Antibody Fv variants against bacterial small ribosomal subunit protein bS16

Target, bS16: MAVRIRLTRMGRKKKPFYRIVVADSEAKRDGRFLEVVGTYDPMQNPAAVNIKQDRVADWLAKGAKPTDTVRSLLKGAQAQPAAAAE

Starting Fv, numbered sequentially along each chain: VH: QVQLVQSGAEVKKPGASVKVSCKASGYTFNLYFMNWMRQAPGQGLEWMGWIIPGPGTTTYADKFQGRVTFTLDTSISTAYMELSRLRSDDTAVYYCARKPIDEDDGEPQKWGQGTLVTVSS VL: DVVMTQSPLSLPVTLGQPASISCRSSQSLLDFDGYTRLHWYLQKPGQSPQLLIYLASNRYWGVPDRFSGSGSGTDFTLKISRVEAEDVGVYYCMQNFLNPETFGQGTKLEIK

Co-folded model of the target and the binder:
Amino acid sequence: MAVRIRLTRMGRKKKPFYRIVVADSEAKRDGRFLEVVGTYDPMQNPAAVNIKQDRVADWLAKGAKPTDTVRSLLKGAQAQPAAAAE
Amino acid sequence: QVQLVQSGAEVKKPGASVKVSCKASGYTFNLYFMNWMRQAPGQGLEWMGWIIPGPGTTTYADKFQGRVTFTLDTSISTAYMELSRLRSDDTAVYYCARKPIDEDDGEPQKWGQGTLVTVSS
Amino acid sequence: DVVMTQSPLSLPVTLGQPASISCRSSQSLLDFDGYTRLHWYLQKPGQSPQLLIYLASNRYWGVPDRFSGSGSGTDFTLKISRVEAEDVGVYYCMQNFLNPETFGQGTKLEIK
Repeated sequence: MAVRIRLTRMGRKKKPFYRIVVADSEAKRDGRFLEVVGTYDPMQNPAAVNIKQDRVADWLAKGAKPTDTVRSLLKGAQAQPAAAAE
Repeated sequence: QVQLVQSGAEVKKPGASVKVSCKASGYTFNLYFMNWMRQAPGQGLEWMGWIIPGPGTTTYADKFQGRVTFTLDTSISTAYMELSRLRSDDTAVYYCARKPIDEDDGEPQKWGQGTLVTVSS
Repeated sequence: DVVMTQSPLSLPVTLGQPASISCRSSQSLLDFDGYTRLHWYLQKPGQSPQLLIYLASNRYWGVPDRFSGSGSGTDFTLKISRVEAEDVGVYYCMQNFLNPETFGQGTKLEIK
């Protein structure tokens, strides 16, 4: 059994907004998740990425596995966290 | 209709660089990674990496790290792949392909037509 | 890197007969979310690859019912129940469980 850090879609199919969530891999896709650790709005210009860095770090240390998309978003946030912190 | 239209064939000398474009239409550009693959003559497919629109973050396969750069121009829905310090074994057809950022969709679903890059002295 | 090994590499088949292609991975492709990150593509002569099967067993939209995928862990199979002329090309399995994403060597299906 594993814990994932993944996107869940909010908003409409053609105008999605995403939460970045920690979820048990055995839970239903649209079921309960353990924690919301961020958001991603790909439709903004520039796209908005908000990550609770300390919460993500804690889950990663516990062995949570990010998806490919979440890994890419985390890389981007690490590159610019000081500017976004305000 | 979803289309990925790549730039035309290129002939280059060893040591040069090449930049291949991939213009997307018919879908929302920011909802898909852009993948890059290549296929050498008579060979199978090789993944080079991807770029996520929005943050613009890249992931490169280790083999290409340091030689390849992916970029985007979101204003014209176009992705670019630049490969530097070309060698004769870089001769291949280079493909772009989209991959959904939404994990429930899963995989690259549409490919460009390919761009032949020939590296010869 | 995850090594993907296909067999056979060449597959001559009589029209209307079944075909089967095997793909073996050097490690399990079962992800923690319960999905198996194994996909099948067809590259028809002169064309770019097209998706047939995703996540081991799901037919992509528009793919005929004669195509099916199966397998788990490290051993996977693509089956064509009745080969048609339009099925000619090179079939690839691909994994996107770990970076780098890797492909099998390809299986060239030909009508004999």

All structures and binding effects here are computed predictions that await experimental testing.

Variant 1. Heavy-chain p.Thr59Trp/p.Ile101Tyr accompanies light-chain p.Phe32Leu. Thr59 grazes target Ser72 and Lys75, Ile101 contacts target Tyr40, Pro42 and Thr69, and Phe32 rests against target Ala2, Arg4 and Lys65. Predicted affinity falls sharply relative to the parent, the best design so far. No reliable binding pose emerges. The larger aromatics may crowd the interface, but no change is tested separately.

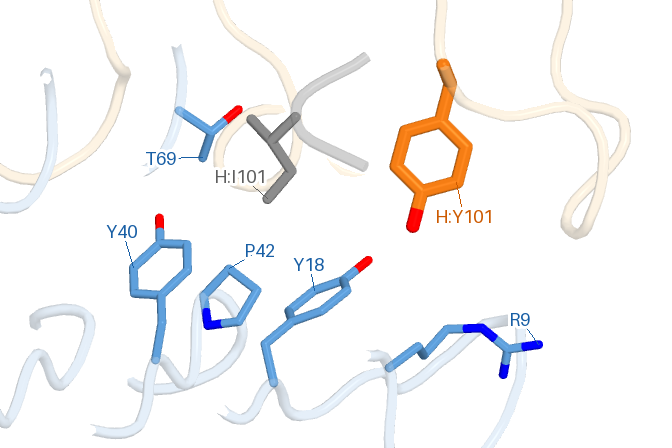
Heavy-chain p.Ile101Tyr is overlaid on the parent's pose near target Tyr40, Pro42 and Thr69, with the old side chain gray, the new orange and target residues blue. Here and below, any dashes link polar atoms that lie close in one sampled model; the text follows the consensus of the predictions, so the two can differ.

Variant 2. Light-chain p.Asn99Leu replaces a CDR-L3 residue with no persistent target contact. The modelled interface is plausibly more stable, and this variant becomes the parent. Leu99 makes no lasting contact either, while heavy-chain Thr57 loses its packing against target Ser72 and its hydrogen bond to the target Gly76 backbone. These contacts do not explain the gain.

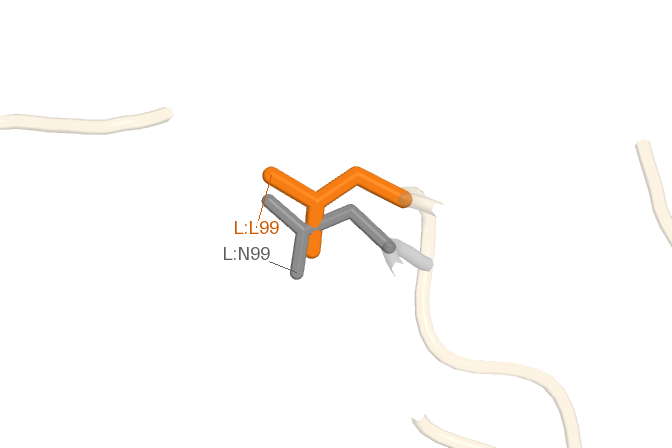
Light-chain p.Asn99Leu is shown with no target residue nearby.

Variant 3. Heavy-chain p.Phe33Thr removes a CDR-H1 ring lying against Asp68, Thr69 and Ser72 on a target helix. This form is predicted to perform far worse than the parent. It has no dependable pose, suggesting that small, polar threonine cannot replace the broad packing surface of phenylalanine.

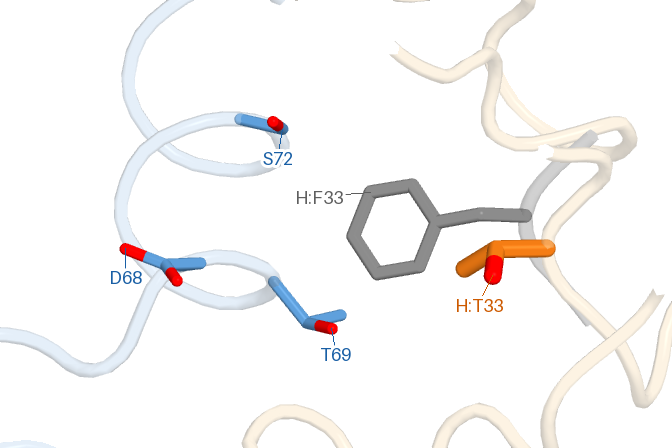
Heavy-chain p.Phe33Thr appears beside target Asp68, Thr69 and Ser72.

Variant 4. Heavy-chain p.Thr59Arg/p.Asp102Leu accompanies light-chain p.Phe32Leu. Thr59 brushes target Lys75, Asp102 packs against and hydrogen-bonds to target Tyr18, and Phe32 meets target Ala2 and Lys65. Computed affinity drops far below the parent's, and the binding geometry is uncertain. Losing the aspartate's hydrogen bond or placing arginine near a lysine could each contribute.

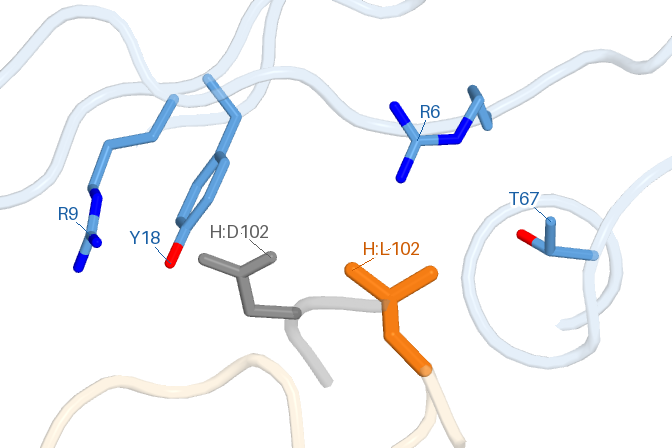
Heavy-chain p.Asp102Leu is overlaid on the parent's pose near target Arg6, Arg9 and Tyr18.

Variant 5. Heavy-chain p.Leu31Thr/p.Thr57Ser/p.Glu103Tyr alters all three of that chain's CDRs. Leu31 lies against target Pro16 and Pro42, Thr57 against target Lys75 and Gly76, and Glu103 against target Leu7 and Thr67, hydrogen-bonding to the latter. The predicted interface is much less stable, with no well-defined pose. Reduced packing at two sites and added bulk at the third are possible causes.

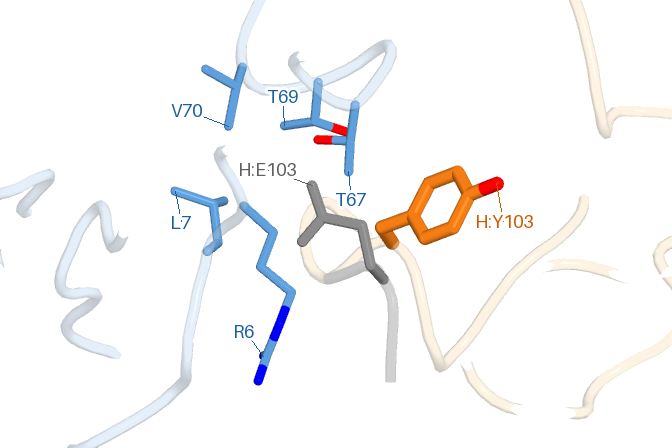
Heavy-chain p.Glu103Tyr appears with target Arg6, Leu7 and Thr67.

Variant 6. Heavy-chain p.Glu103Arg/p.Asp104Tyr replaces two CDR-H3 acids. Glu103 contacts target Leu7 and Thr67, and Asp104 forms a salt bridge with target Arg6. In the prediction, this form performs far worse than the parent and cannot be placed reliably. Removing two negative charges while adding a positive one probably suits this arginine-bearing target strand poorly.

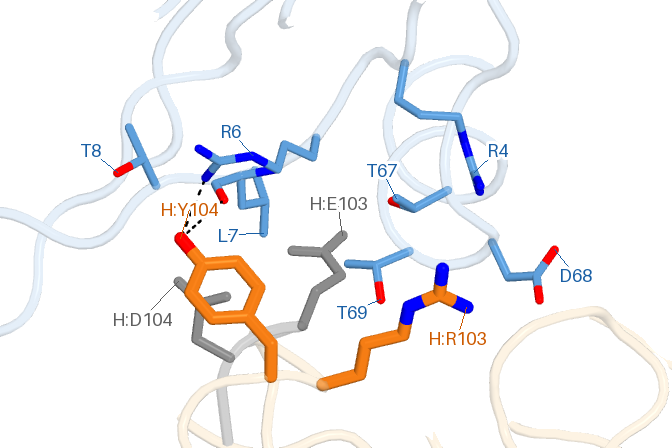
Heavy-chain p.Glu103Arg/p.Asp104Tyr is shown with target Arg4, Arg6, Leu7 and Thr67.

Variant 7. The changes are heavy-chain p.Thr59Asp/p.Lys99His/p.Asp104Trp. Thr59 skims target Lys75, while Lys99 and Asp104 form salt bridges with target Asp68 and Arg6, respectively. Expected affinity decreases greatly relative to the parent, and no convincing complex forms in the model. Mostly neutral histidine and uncharged tryptophan are unlikely to sustain those ion pairs, although the individual costs are unknown.

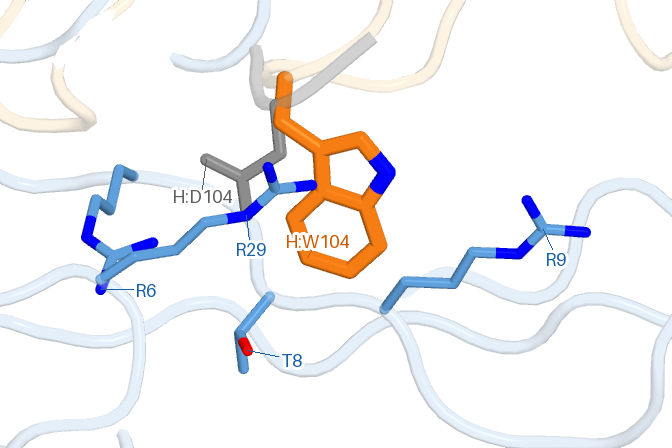
Heavy-chain p.Asp104Trp appears among target Arg6, Thr8, Arg9 and Arg29.

Variant 8. Heavy-chain p.Phe33Ile joins light-chain p.Phe32Leu. The first ring covers target Asp68, Thr69 and Ser72, and the second meets target Ala2 and Lys65. The modelled interface is plausibly far less stable, and its arrangement is unresolved. As in variant 3, the target helix may need a flat aromatic partner, though the light-chain change could also contribute.

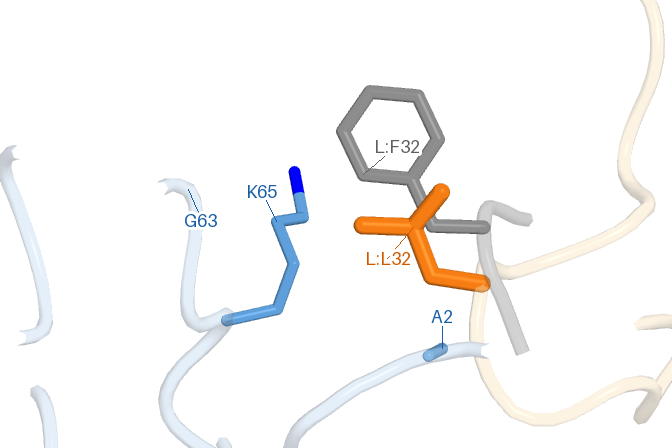
Light-chain p.Phe32Leu is overlaid on the parent's pose near target Ala2, Gly63 and Lys65.

Variant 9. Light-chain p.Asp31Ala removes a CDR-L1 carboxylate that only just reaches target Arg4 in the parent. This form is expected to perform far worse, and no trustworthy pose results. So light a contact hardly explains the loss, but the same pair forms a salt bridge in the starting design, suggesting that charge attraction matters here.

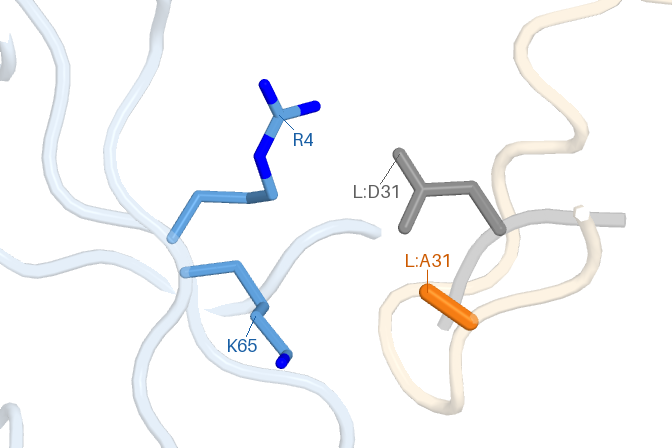
Light-chain p.Asp31Ala appears beside target Arg4 and Lys65.

Variant 10. Heavy-chain p.Ile52Leu joins light-chain p.Phe32Leu. Ile52, in CDR-H2, touches target Ser72, and Phe32 touches target Ala2 and Lys65. Predicted affinity increases, and both changes enter the parent. Leu52 reaches target Leu73 as well as Ser72, while Leu32 keeps the ring's partners and adds a backbone hydrogen bond to target Ser25. Heavy-chain Ile101 shifts from target Tyr40 and Pro42 to Tyr18, and heavy-chain Trp50 loses a hydrogen bond to target Ser72. Either the added nonpolar packing or the new bond may account for the gain.

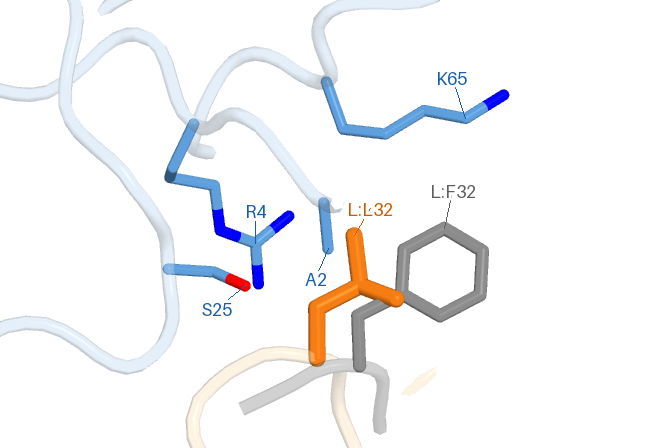
Light-chain p.Phe32Leu is shown near target Ala2, Ser25 and Lys65, with the earlier binder overlaid on the new pose.

Variant 11. Light-chain p.Asp33Tyr replaces a CDR-L1 acid that grazes target Ser25. The computed interface is plausibly less stable than the parent's. Tyr33 nevertheless packs against target Arg4, Arg6 and Ser25 and hydrogen-bonds to Arg6, while heavy-chain Lys99 loses packing against target Asp68. Negative charge near these arginines may be worth more than the added contacts.

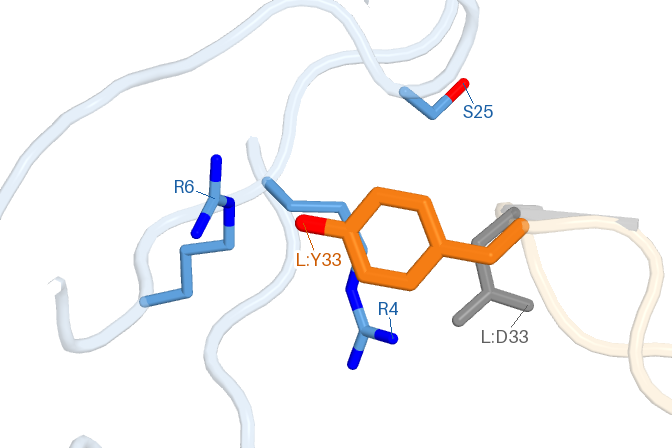
Light-chain p.Asp33Tyr appears with target Arg4, Arg6 and Ser25.

Variant 12. Heavy-chain p.Asn30Trp accompanies light-chain p.Arg37Trp. Asn30 rests on target Pro42 and hydrogen-bonds to its backbone, while Arg37 sits near the like-charged target Arg4. This form is predicted to fare much worse than the parent, with no settled pose. Any relief of repulsion may be outweighed by losing the asparagine's bond or accommodating two bulky rings.

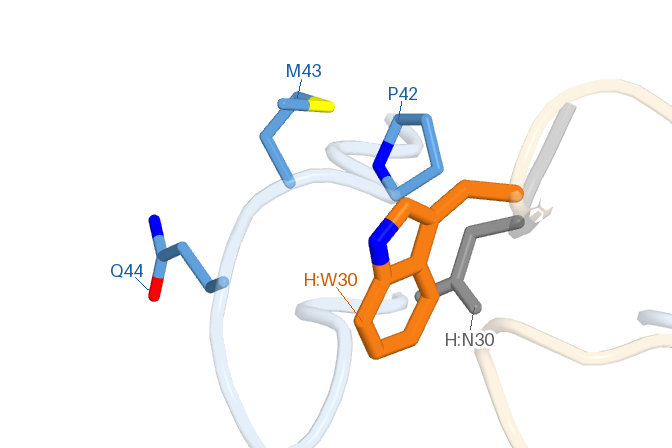
Heavy-chain p.Asn30Trp appears beside target Pro42, Met43 and Gln44.

Variant 13. The changes are heavy-chain p.Phe33Arg/p.Thr57His/p.Thr59His. Phe33 covers target Asp68, Thr69 and Ser72. Both threonines meet target Ser72 and Lys75, Thr59 only faintly. Computed affinity falls steeply relative to the parent. Arg33 hydrogen-bonds to target Thr69, His57 keeps the threonine's bond to the target Ser72 backbone, and His59 also bonds to that serine. These bonds apparently cannot offset the losses, which include the ring's packing and the heavy-chain Thr58 bond to target Lys75.

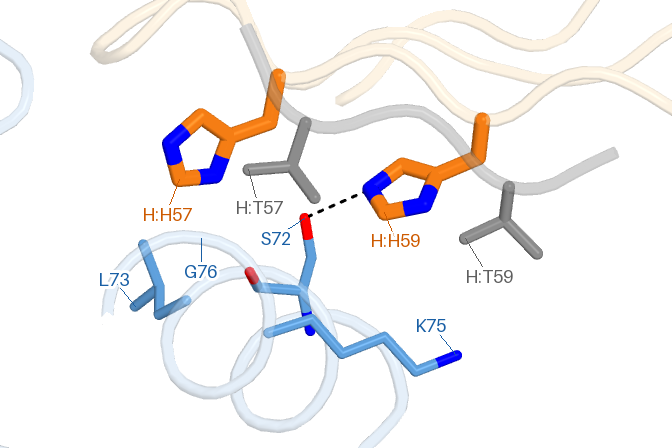
Heavy-chain p.Thr57His/p.Thr59His is shown with target Ser72, Leu73, Lys75 and Gly76.

Variant 14. Heavy-chain p.Thr58Glu alters a CDR-H2 residue whose backbone hydrogen-bonds to target Lys75. The modelled interface is about as stable as before, and the parent is retained. Glu58 keeps the bond, probably because a main-chain interaction depends little on the side chain.

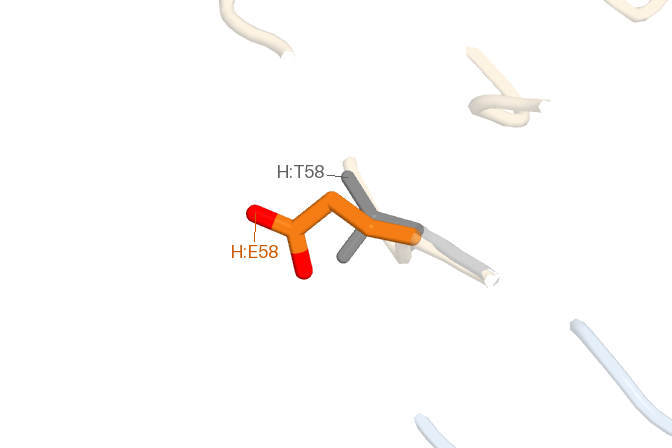
Heavy-chain p.Thr58Glu is shown with no target residue close enough to draw.

Variant 15. The changes are heavy-chain p.Thr58Tyr/p.Lys99Arg/p.Asp102Ile. Thr58 bonds through its backbone to target Lys75, Lys99 pairs with target Asp68, and Asp102 lies against target Tyr18. This form is expected to perform far worse than the parent, and its placement is uncertain. Arginine preserves charge but may fit differently, and isoleucine removes an acid near target Arg9. Neither effect is separated from that of the tyrosine.

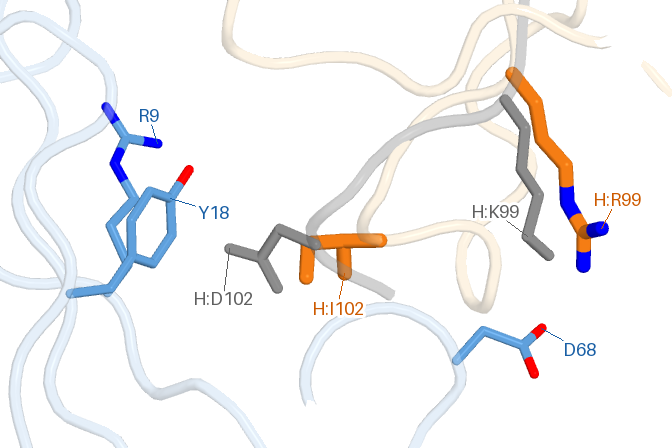
Heavy-chain p.Lys99Arg/p.Asp102Ile is overlaid on the parent's pose near target Arg9, Tyr18 and Asp68.

Variant 16. Heavy-chain p.Trp50His/p.Thr59Trp accompanies light-chain p.Tyr35Glu. Trp50 presses against target Asp68, Thr59 brushes target Ser72 and Lys75, and Tyr35 has no consistent target partner. Predicted affinity decreases greatly relative to the parent. His50 merely grazes target Ser72, and neither Trp59 nor Glu35 holds a contact. Lost packing from the large Trp50 ring is one plausible cause.

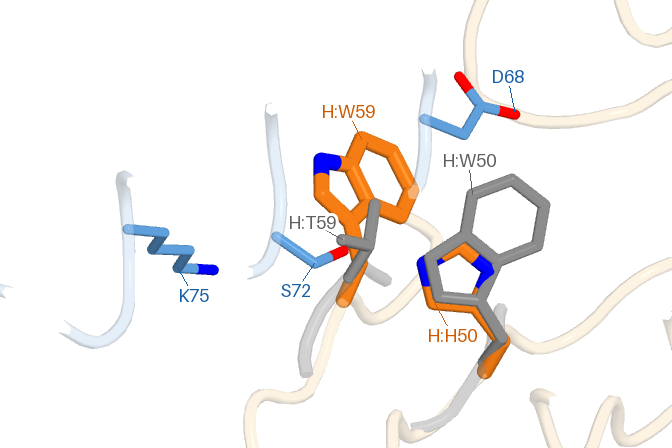
Heavy-chain p.Trp50His/p.Thr59Trp appears with target Asp68, Ser72 and Lys75.

Variant 17. Heavy-chain p.Trp50Thr joins light-chain p.Asp31Glu. Trp50 meets target Asp68, and Asp31 forms a salt bridge with target Arg4. The computed interface is plausibly much less stable than the parent's. Glu31 keeps the bridge, but Thr50 makes no lasting contact, and heavy-chain Phe33 and Lys99 stop packing against target Asp68. This points toward the missing tryptophan without isolating it.

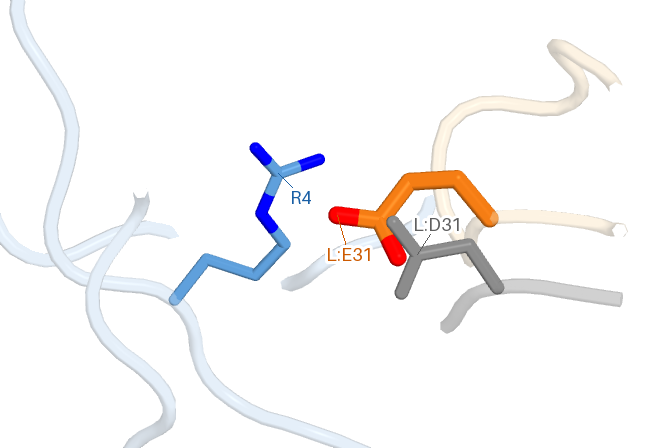
Light-chain p.Asp31Glu appears beside target Arg4.

Variant 18. Heavy-chain p.Gln109Asp accompanies light-chain p.Leu32Phe/p.Glu101Tyr. Gln109 in CDR-H3 and Glu101 in CDR-L3 lack persistent target contacts, while Leu32 meets target Ala2, Ser25 and Lys65. This form is predicted to perform better than the parent, and all three changes are kept. The restored Phe32 retains the packing but loses the bond to target Ser25. Tyr101 grazes target Asp68, against which heavy-chain Asp105 now packs in place of heavy-chain Lys99. A CDR-H3 adjustment may help, but no single change can be credited.

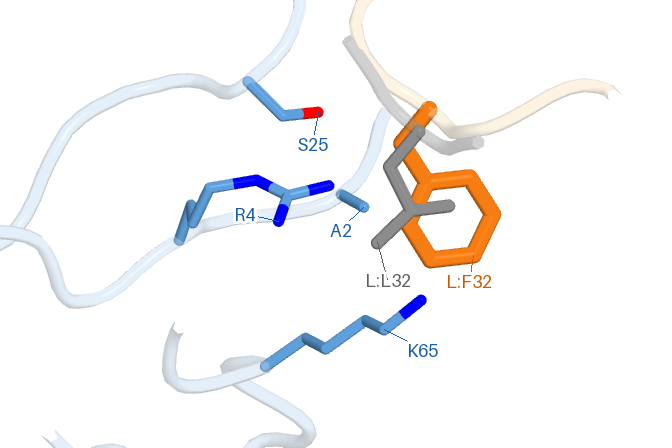
Light-chain p.Leu32Phe appears with target Ala2, Arg4, Ser25 and Lys65.

Variant 18 ranks best overall, with predicted binding far better than that of the starting design. Its net changes are heavy-chain p.Ile52Leu/p.Gln109Asp and light-chain p.Asn99Leu/p.Glu101Tyr, and its interface is modelled with confidence.

Final Fv: VH: QVQLVQSGAEVKKPGASVKVSCKASGYTFNLYFMNWMRQAPGQGLEWMGWILPGPGTTTYADKFQGRVTFTLDTSISTAYMELSRLRSDDTAVYYCARKPIDEDDGEPDKWGQGTLVTVSS VL: DVVMTQSPLSLPVTLGQPASISCRSSQSLLDFDGYTRLHWYLQKPGQSPQLLIYLASNRYWGVPDRFSGSGSGTDFTLKISRVEAEDVGVYYCMQNFLLPYTFGQGTKLEIK

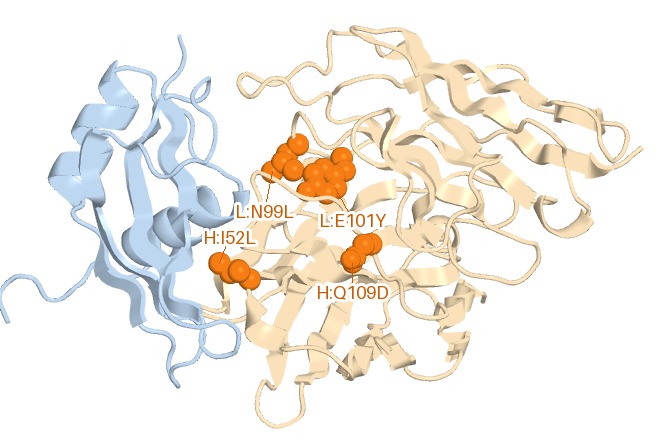
The final complex shows the target in pale blue and the binder in pale orange, with side chains that differ from the start as orange spheres.

The predictions favor broad packing against the target helix around Asp68 to Leu73. Heavy-chain Phe33 and Trp50 supply aromatic surfaces, heavy-chain Leu52 adds aliphatic contact, and heavy-chain Lys99 pairs with target Asp68. Around target Pro42 and Tyr18, the favored designs retain polar Asn30 and Asp102 and nonpolar Leu31 and Ile101, all heavy-chain residues.

Opposite target Arg4 and Arg6, the predictions favor acids: light-chain Asp31 and Asp33, and heavy-chain Asp104 and Asp105. Light-chain position 32 accommodates phenylalanine or leucine in suitable combinations, and leucine is preferred to asparagine at light-chain position 99 despite lacking a steady contact.

Single changes argue most directly against replacing the heavy-chain Phe33 ring with a small polar group or neutralizing the CDR-L1 acids. Combined changes also caution against shrinking heavy-chain Trp50, replacing the charged CDR-H3 contact residues or adding bulk at heavy-chain position 59. Extra contacts gained at the expense of complementary charge or aromatic packing do not improve predicted binding in this series.